The binder covers a mostly helical face of a transcriptional repressor from Bacteria candidate phyla, a surface of tyrosines and charged side chains bordered by loops. The target, possibly one domain of the full protein, reads: MAPIERLTNQKKAILDYLRSTAYHPDAYEVYEIVKKKLPQISLATVYRNLDSMAKKGLIKEIRIKPDRFNYDGIEKKHHHFKCLECGSTFNIDDDILLNFEKVNESGIVGLVDDYEVILSGICLNCQRKKK

The starting design is a 94-residue minibinder: DKKLIKKLRKKLVKEYKKFLKENEDKIDSGSENDNEILIDLMDKLHKRHKKVYRKFLKKHGIKKPSKKLRKAFEKIKDKLEFKLMVMWLRRHHQ

Backbone model:
Amino acid sequence: MAPIERLTNQKKAILDYLRSTAYHPDAYEVYEIVKKKLPQISLATVYRNLDSMAKKGLIKEIRIKPDRFNYDGIEKKHHHFKCLECGSTFNIDDDILLNFEKVNESGIVGLVDDYEVILSGICLNCQRKKK
Amino acid sequence: DKKLIKKLRKKLVKEYKKFLKENEDKIDSGSENDNEILIDLMDKLHKRHKKVYRKFLKKHGIKKPSKKLRKAFEKIKDKLEFKLMVMWLRRHHQ
């Protein structure tokens, strides 16, 4: 099974909001904003996505009060693509989700704290020149 | 609409209290690591309040609820679901 997972529309809406604000909202505040874009979404679903993304390190869960969590969107990671033909490097602004549960269970390393993705291949410009 | 919304609120709060009593064991024995249990409870409460709302509309002969009534229902339902979450986290805070 591939370690990279697609970001759902629900997770994307939540993440976009959290990364657009310096305010650290609680789950209800996130729900109120996201509900405007996704009217059928429930509070339980928003909380499930927040919990999942926090466990995967895409957002940070902050305990300011004992009866709630607040969420920090963390700055978006920038990943890179290297072209093997021209040597150019391109930024990848899309979110890339990796599942590190298997890596953490491997017994080789401790807890994974951070990652960076560098893809290699042939850029669109070089592909067009070959055709 | 104000009197009708007040009646609806009373029914939703009554059902919330009934739901808490019916699920008392899960709520009392839960832990902060049991997020799936909390999420399941919130989903069940959500469905139960929608059922209460449908019965309320039928009882009062309302075929097409006003925008004000619909918004009031959603707001009350959402606040009670959040209240369940807050109660769970307060009780089981690490």

All structures are computer models, and all binding effects are predicted from them rather than measured. Each candidate carries binder mutations made on the parent, the best design so far.

Problem: Predict the outcome of K26E with H93S on complex formation.

Solution: Complex formation is predicted to be essentially unaffected, so the parent stays. Binder position 26, in helix 1, has no steady target contact with either charge. Loop residue His93 rests against the target's Arg63, which the shorter serine only grazes, suggesting that this packing matters little.

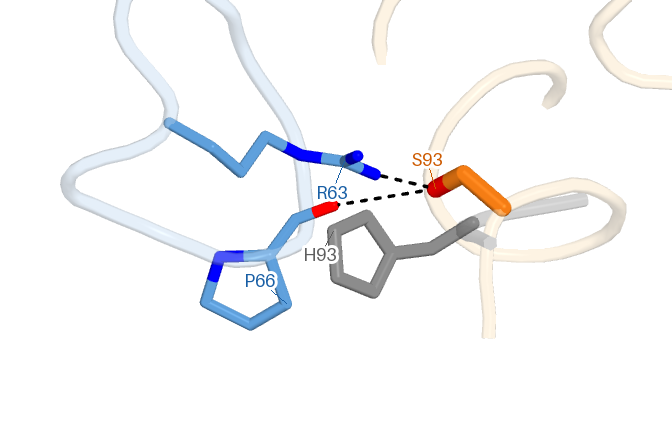
H93S beside target Arg63 and Pro66, with the old side chain gray, the new one orange and target residues blue. In every panel, a dashed line is a polar contact in that particular model; the discussion ignores those that don't recur across predictions.

Problem: Does I39W make this a weaker binder?

Solution: Yes, it is predicted to be weaker and is dropped. Ile39, in helix 2, packs against the target's Tyr47 and Arg48, whereas tryptophan cannot be placed reliably. Its large indole ring probably overfills the space.

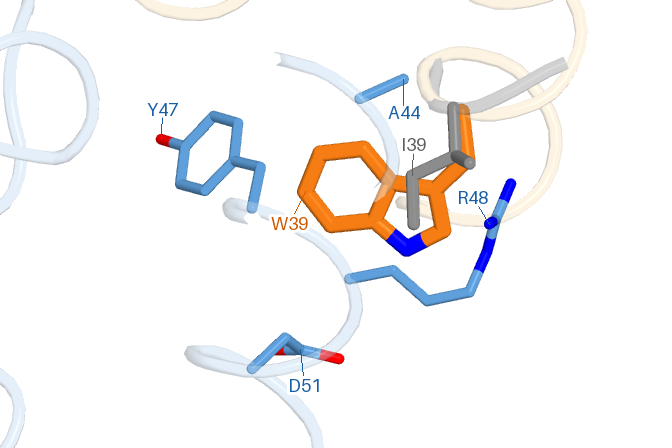
I39W with target Ala44, Tyr47, Arg48 and Asp51.

Problem: If D43E and F82W were adopted, would they be worth keeping?

Solution: Yes, predicted binding improves greatly, and this candidate becomes the parent. In helix 2, Glu43 preserves the aspartate's salt bridge to the target's Arg48. In helix 3, Phe82 packs on target Tyr28 and Leu43; tryptophan keeps these and also reaches Asp26 and Arg68. The broader ring plausibly buries more surface, but neither mutation is tested alone, so the gain belongs to the pair.

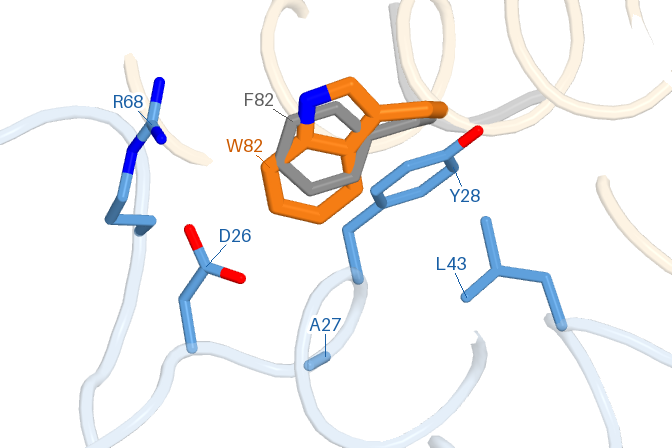
F82W with target Asp26, Ala27, Tyr28, Leu43 and Arg68.

Problem: Compared with the parent, does the version with V86S and L89M bind better?

Solution: No, predicted binding is on a par, and neither is kept. Both sit in helix 3. Serine largely gives up valine's packing on the target's Asp67, while flexible Met89 adds target Tyr47 and Arg68 to leucine's contacts with Asp67 and Phe69. The effects may cancel, or both may be small.

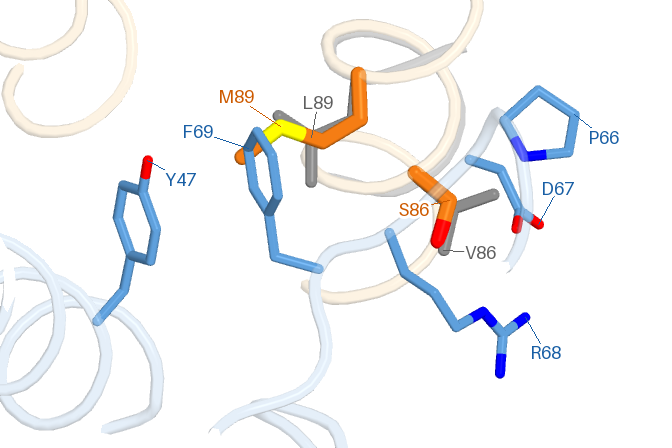
L89M and V86S with target Tyr47, Asp67, Arg68 and Phe69.

Problem: Evaluate N35L with D78E against the parent.

Solution: The candidate is predicted to underperform by a wide margin and is discarded. Asn35, in helix 2, hydrogen-bonds to the target's Tyr47 and Asp51; leucine cannot, and only brushes them. In helix 3, Glu78 retains the aspartate's hydrogen bond to target Tyr31 and salt bridge to Lys35 but loses packing on Tyr28. The missing hydrogen bonds are a plausible cause, though the mutations are not separated.

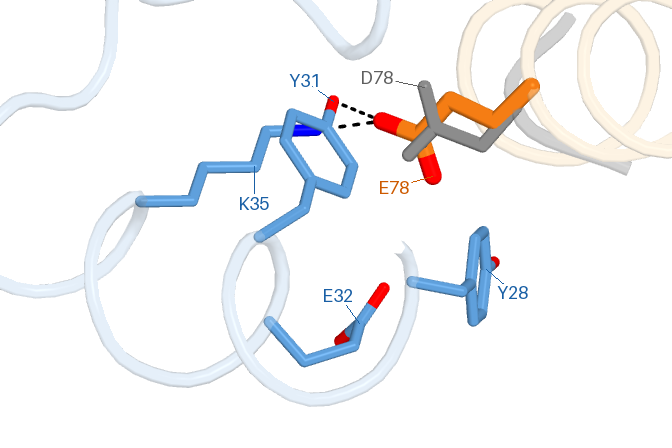
D78E with target Tyr28, Tyr31, Glu32 and Lys35.

Problem: What is the outcome of V86K for complex formation?

Solution: Complex formation is predicted to be favoured, and Lys86 enters the parent. Like valine, it packs on the target's Asp67. A positive charge might suit that acidic neighbour, but no salt bridge appears, and it lies near the like-charged target Arg68. The contacts do not explain the gain.

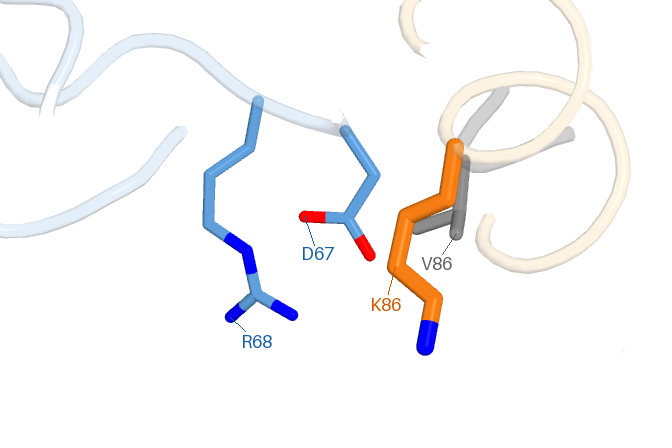
V86K with target Asp67 and Arg68.

Problem: Do E74L and K86H weaken binding?

Solution: Yes, predicted binding is much weaker, so the parent stands. Glu74, in helix 3, only skims the target's Lys35 in the parent, and leucine has no steady contact. His86 still packs on target Asp67 and adds a hydrogen bond to it. Each mutation removes a charge near an opposite one, but the contacts do not account for so large a decline.

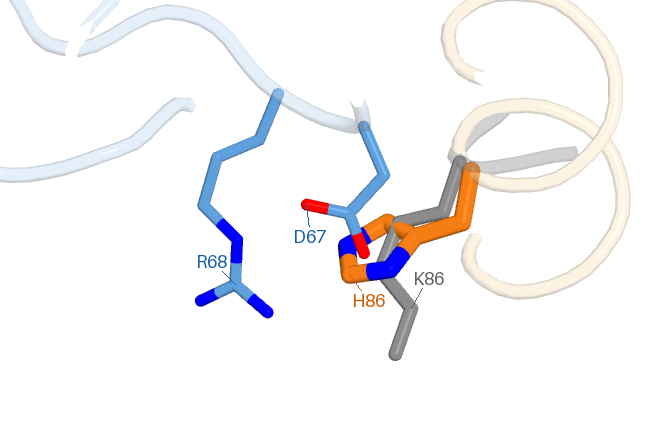
K86H with target Asp67 and Arg68.

Problem: Would D25A be worth keeping?

Solution: Not especially; predicted binding barely changes, and it is set aside. Neither aspartate nor alanine at this helix 1 position contacts the target steadily, which probably makes the charge dispensable.

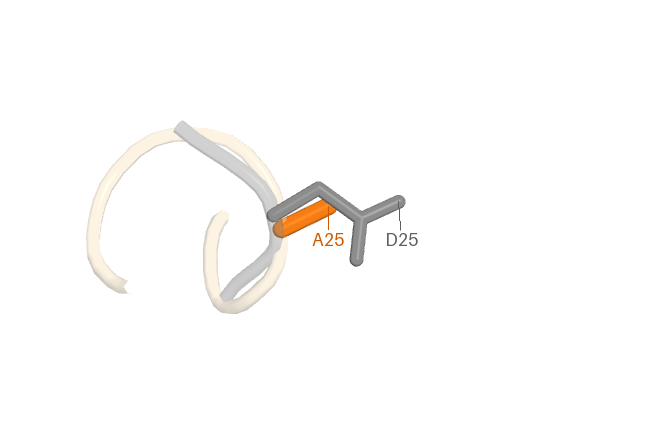
D25A, with no target residue near enough to draw.

Problem: Does the I37R version bind better than the parent?

Solution: No, predicted binding is comparable, and Ile37 stays. Although helix 2 lines the interface, this position makes no lasting target contact as isoleucine or arginine, so the new charge apparently finds no partner.

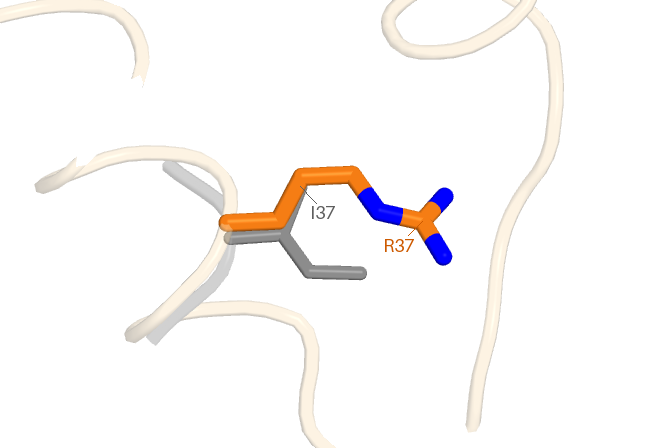
I37R, with no target residue near enough to draw.

Problem: Evaluate how M85V affects the binder.

Solution: It is predicted to match the parent, which is retained. Met85, in helix 3, touches the target's Ala27 and Tyr47; the shorter valine reaches only Tyr47. Binder Trp82 picks up Ala27 and binder Glu36 pairs with target Arg48, perhaps offsetting this and the loss of binder Asn35's hydrogen bond to Tyr47.

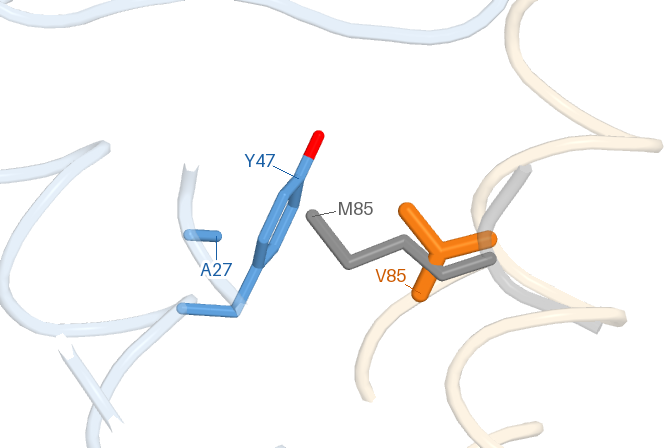
M85V with target Ala27 and Tyr47.

Problem: Predict the effect of R90Y with H93Q on complex formation.

Solution: No clear effect is predicted, and neither is adopted. In helix 3, Tyr90 trades arginine's salt bridge with the target's Asp67 for packing across Pro66 and Asp67. Gln93 keeps histidine's contact with Pro66 but loses its hydrogen bond and packing with target Arg63. These polar links seem replaceable.

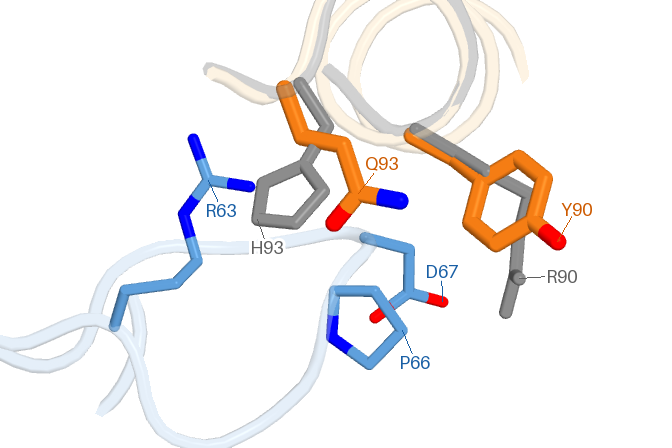
R90Y and H93Q with target Arg63, Pro66 and Asp67.

Problem: Do D78G and L89F make this a weaker binder?

Solution: No, predicted binding is about unchanged, and the parent stays. Glycine forfeits Asp78's hydrogen bond to the target's Tyr31 and salt bridge to Lys35, but also removes a negative charge near target Glu32. Phe89 extends leucine's packing to target Tyr47 and Arg68, and its backbone hydrogen-bonds to Arg63. Gains may balance losses; either way, Asp78 is not essential in this combination.

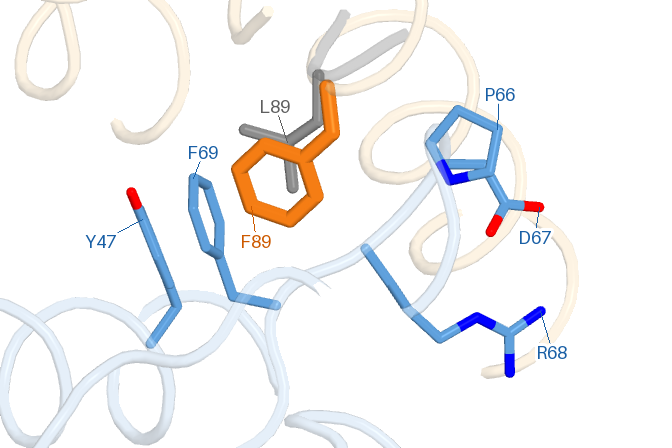
L89F with target Tyr47, Asp67, Arg68 and Phe69.

Problem: If H93N were adopted, would it be worth keeping?

Solution: Not particularly; predicted binding hardly moves, so His93 remains. Asparagine loses the target's Pro66 but still packs on Arg63 and hydrogen-bonds to it through the backbone. This loop position appears tolerant of various polar residues.

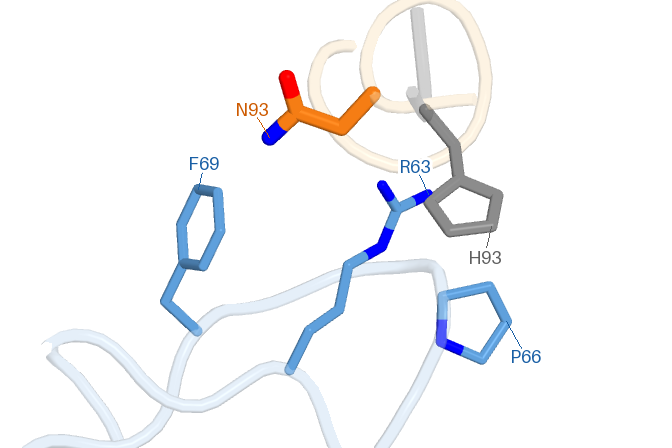
H93N with target Arg63, Pro66 and Phe69.

Problem: Is binding improved over the parent with K86T?

Solution: No, it is predicted to be level, and Lys86 is kept. Threonine still packs on the target's Asp67, without placing a like charge near Arg68. Its success in matching lysine suggests that positive charge is unnecessary here, although a salt bridge gained between binder Glu36 and target Arg48 may compensate.

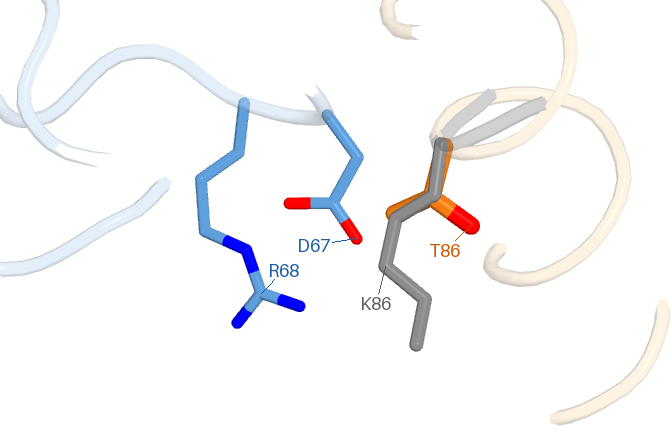
K86T with target Asp67 and Arg68.

Problem: Evaluate H46D with E81V against the parent.

Solution: The candidate is predicted to perform similarly and is not carried forward. In helix 2, Asp46 loses histidine's packing on the target's Ser42. In helix 3, nonpolar Val81 settles against target Leu43, which glutamate scarcely touches. A small loss may offset a small gain.

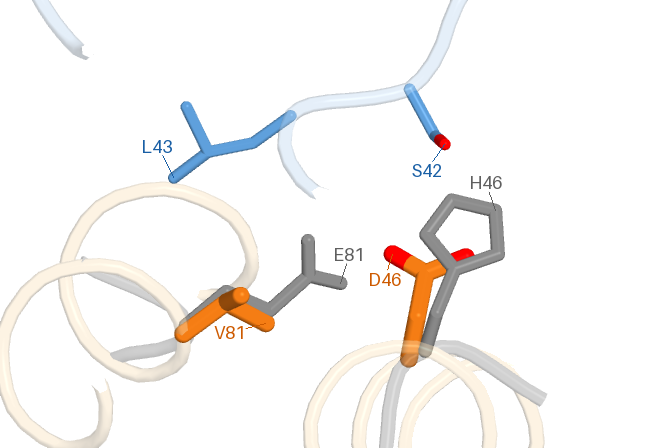
E81V and H46D with target Ser42 and Leu43.

Problem: Predict the outcome of N35H on complex formation.

Solution: It is predicted to leave complex formation much the same, so Asn35 stays. Histidine preserves the hydrogen bonds to the target's Tyr47 and Asp51 and adds packing on Phe69. Set beside the leucine candidate, this supports, without proving, a need for hydrogen bonding here.

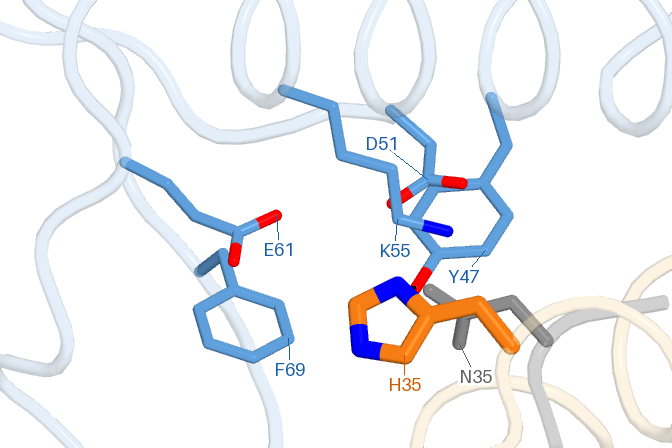
N35H with target Tyr47, Asp51, Lys55, Glu61 and Phe69.

Problem: Does H46Q weaken binding?

Solution: No, predicted binding holds steady, and the parent is unchanged. Glutamine only grazes the target's Ser42, against which histidine packs, so that contact probably contributes little.

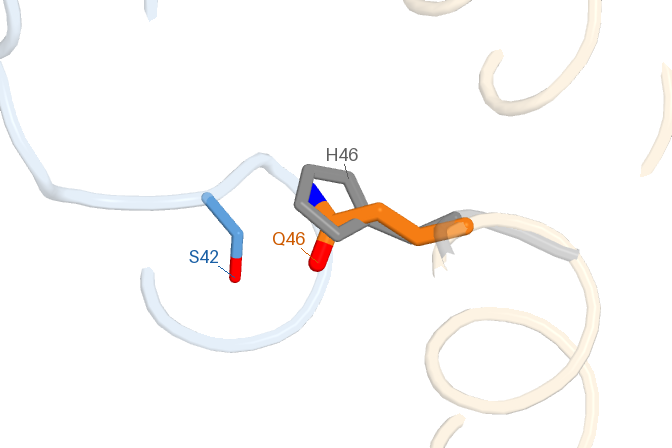
H46Q with target Ser42.

Problem: Would D78N and K86I be worth keeping?

Solution: No, predicted binding declines sharply, and both are rejected. Asn78 keeps the hydrogen bond to the target's Tyr31 but loses the Lys35 salt bridge and Tyr28 packing. Ile86 places a nonpolar side chain against target Asp67 and Arg68, which may suit those charges poorly. Since the Gly78 candidate also lacks the salt bridge yet matches its parent, that loss is not a sufficient explanation, and the cause remains open.

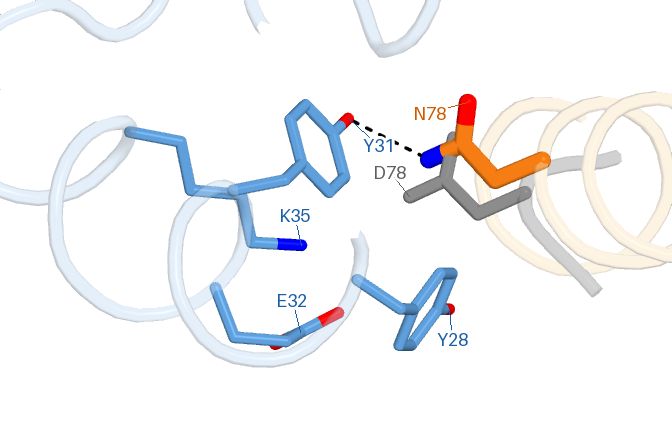
D78N with target Tyr28, Tyr31, Glu32 and Lys35.

The best design carries D43E, F82W and V86K. It has a confidently modelled interface and is predicted to bind far better than the start: DKKLIKKLRKKLVKEYKKFLKENEDKIDSGSENDNEILIDLMEKLHKRHKKVYRKFLKKHGIKKPSKKLRKAFEKIKDKLEWKLMKMWLRRHHQ

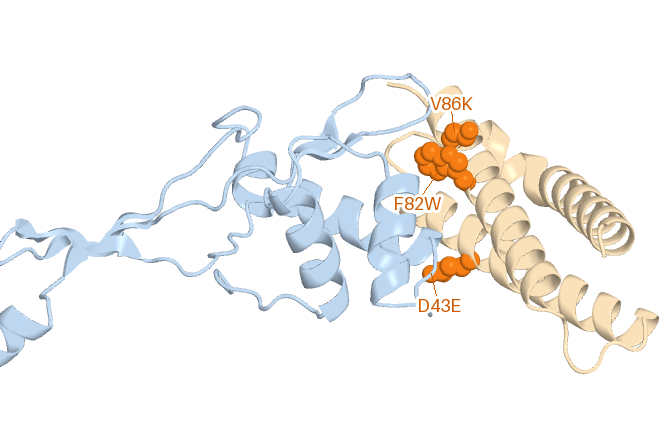
The final complex, with the target pale blue, the binder pale orange and side chains that differ from the start as orange spheres.

The predictions favour a binder that lays helices 2 and 3 across the target's tyrosines. In helix 2, Leu38, Ile39 and Met42 provide aliphatic packing over target Leu43, Ala44, Tyr47 and Arg48, and tryptophan at 39 is best avoided. Binder position 35 appears to want a hydrogen-bonding side chain, asparagine or histidine, for target Tyr47 and Asp51.

The largest predicted gain comes from pairing Glu43, facing target Arg48, with Trp82, spread over target Asp26, Tyr28, Leu43 and Arg68. Binder positions 85 and 89 accept several nonpolar residues. At 86, beside target Asp67, lysine or threonine is favoured, while histidine and isoleucine appear only in pairs that fare much worse. The same caution applies to leucine at 35 or 74 and to glutamate or asparagine at 78, where aspartate, facing target Tyr31 and Lys35, is the safer choice. Binder positions 46, 90 and 93 tolerate change, and the mutations tried at 25, 26 and 37, away from the contacts, offer no predicted gain.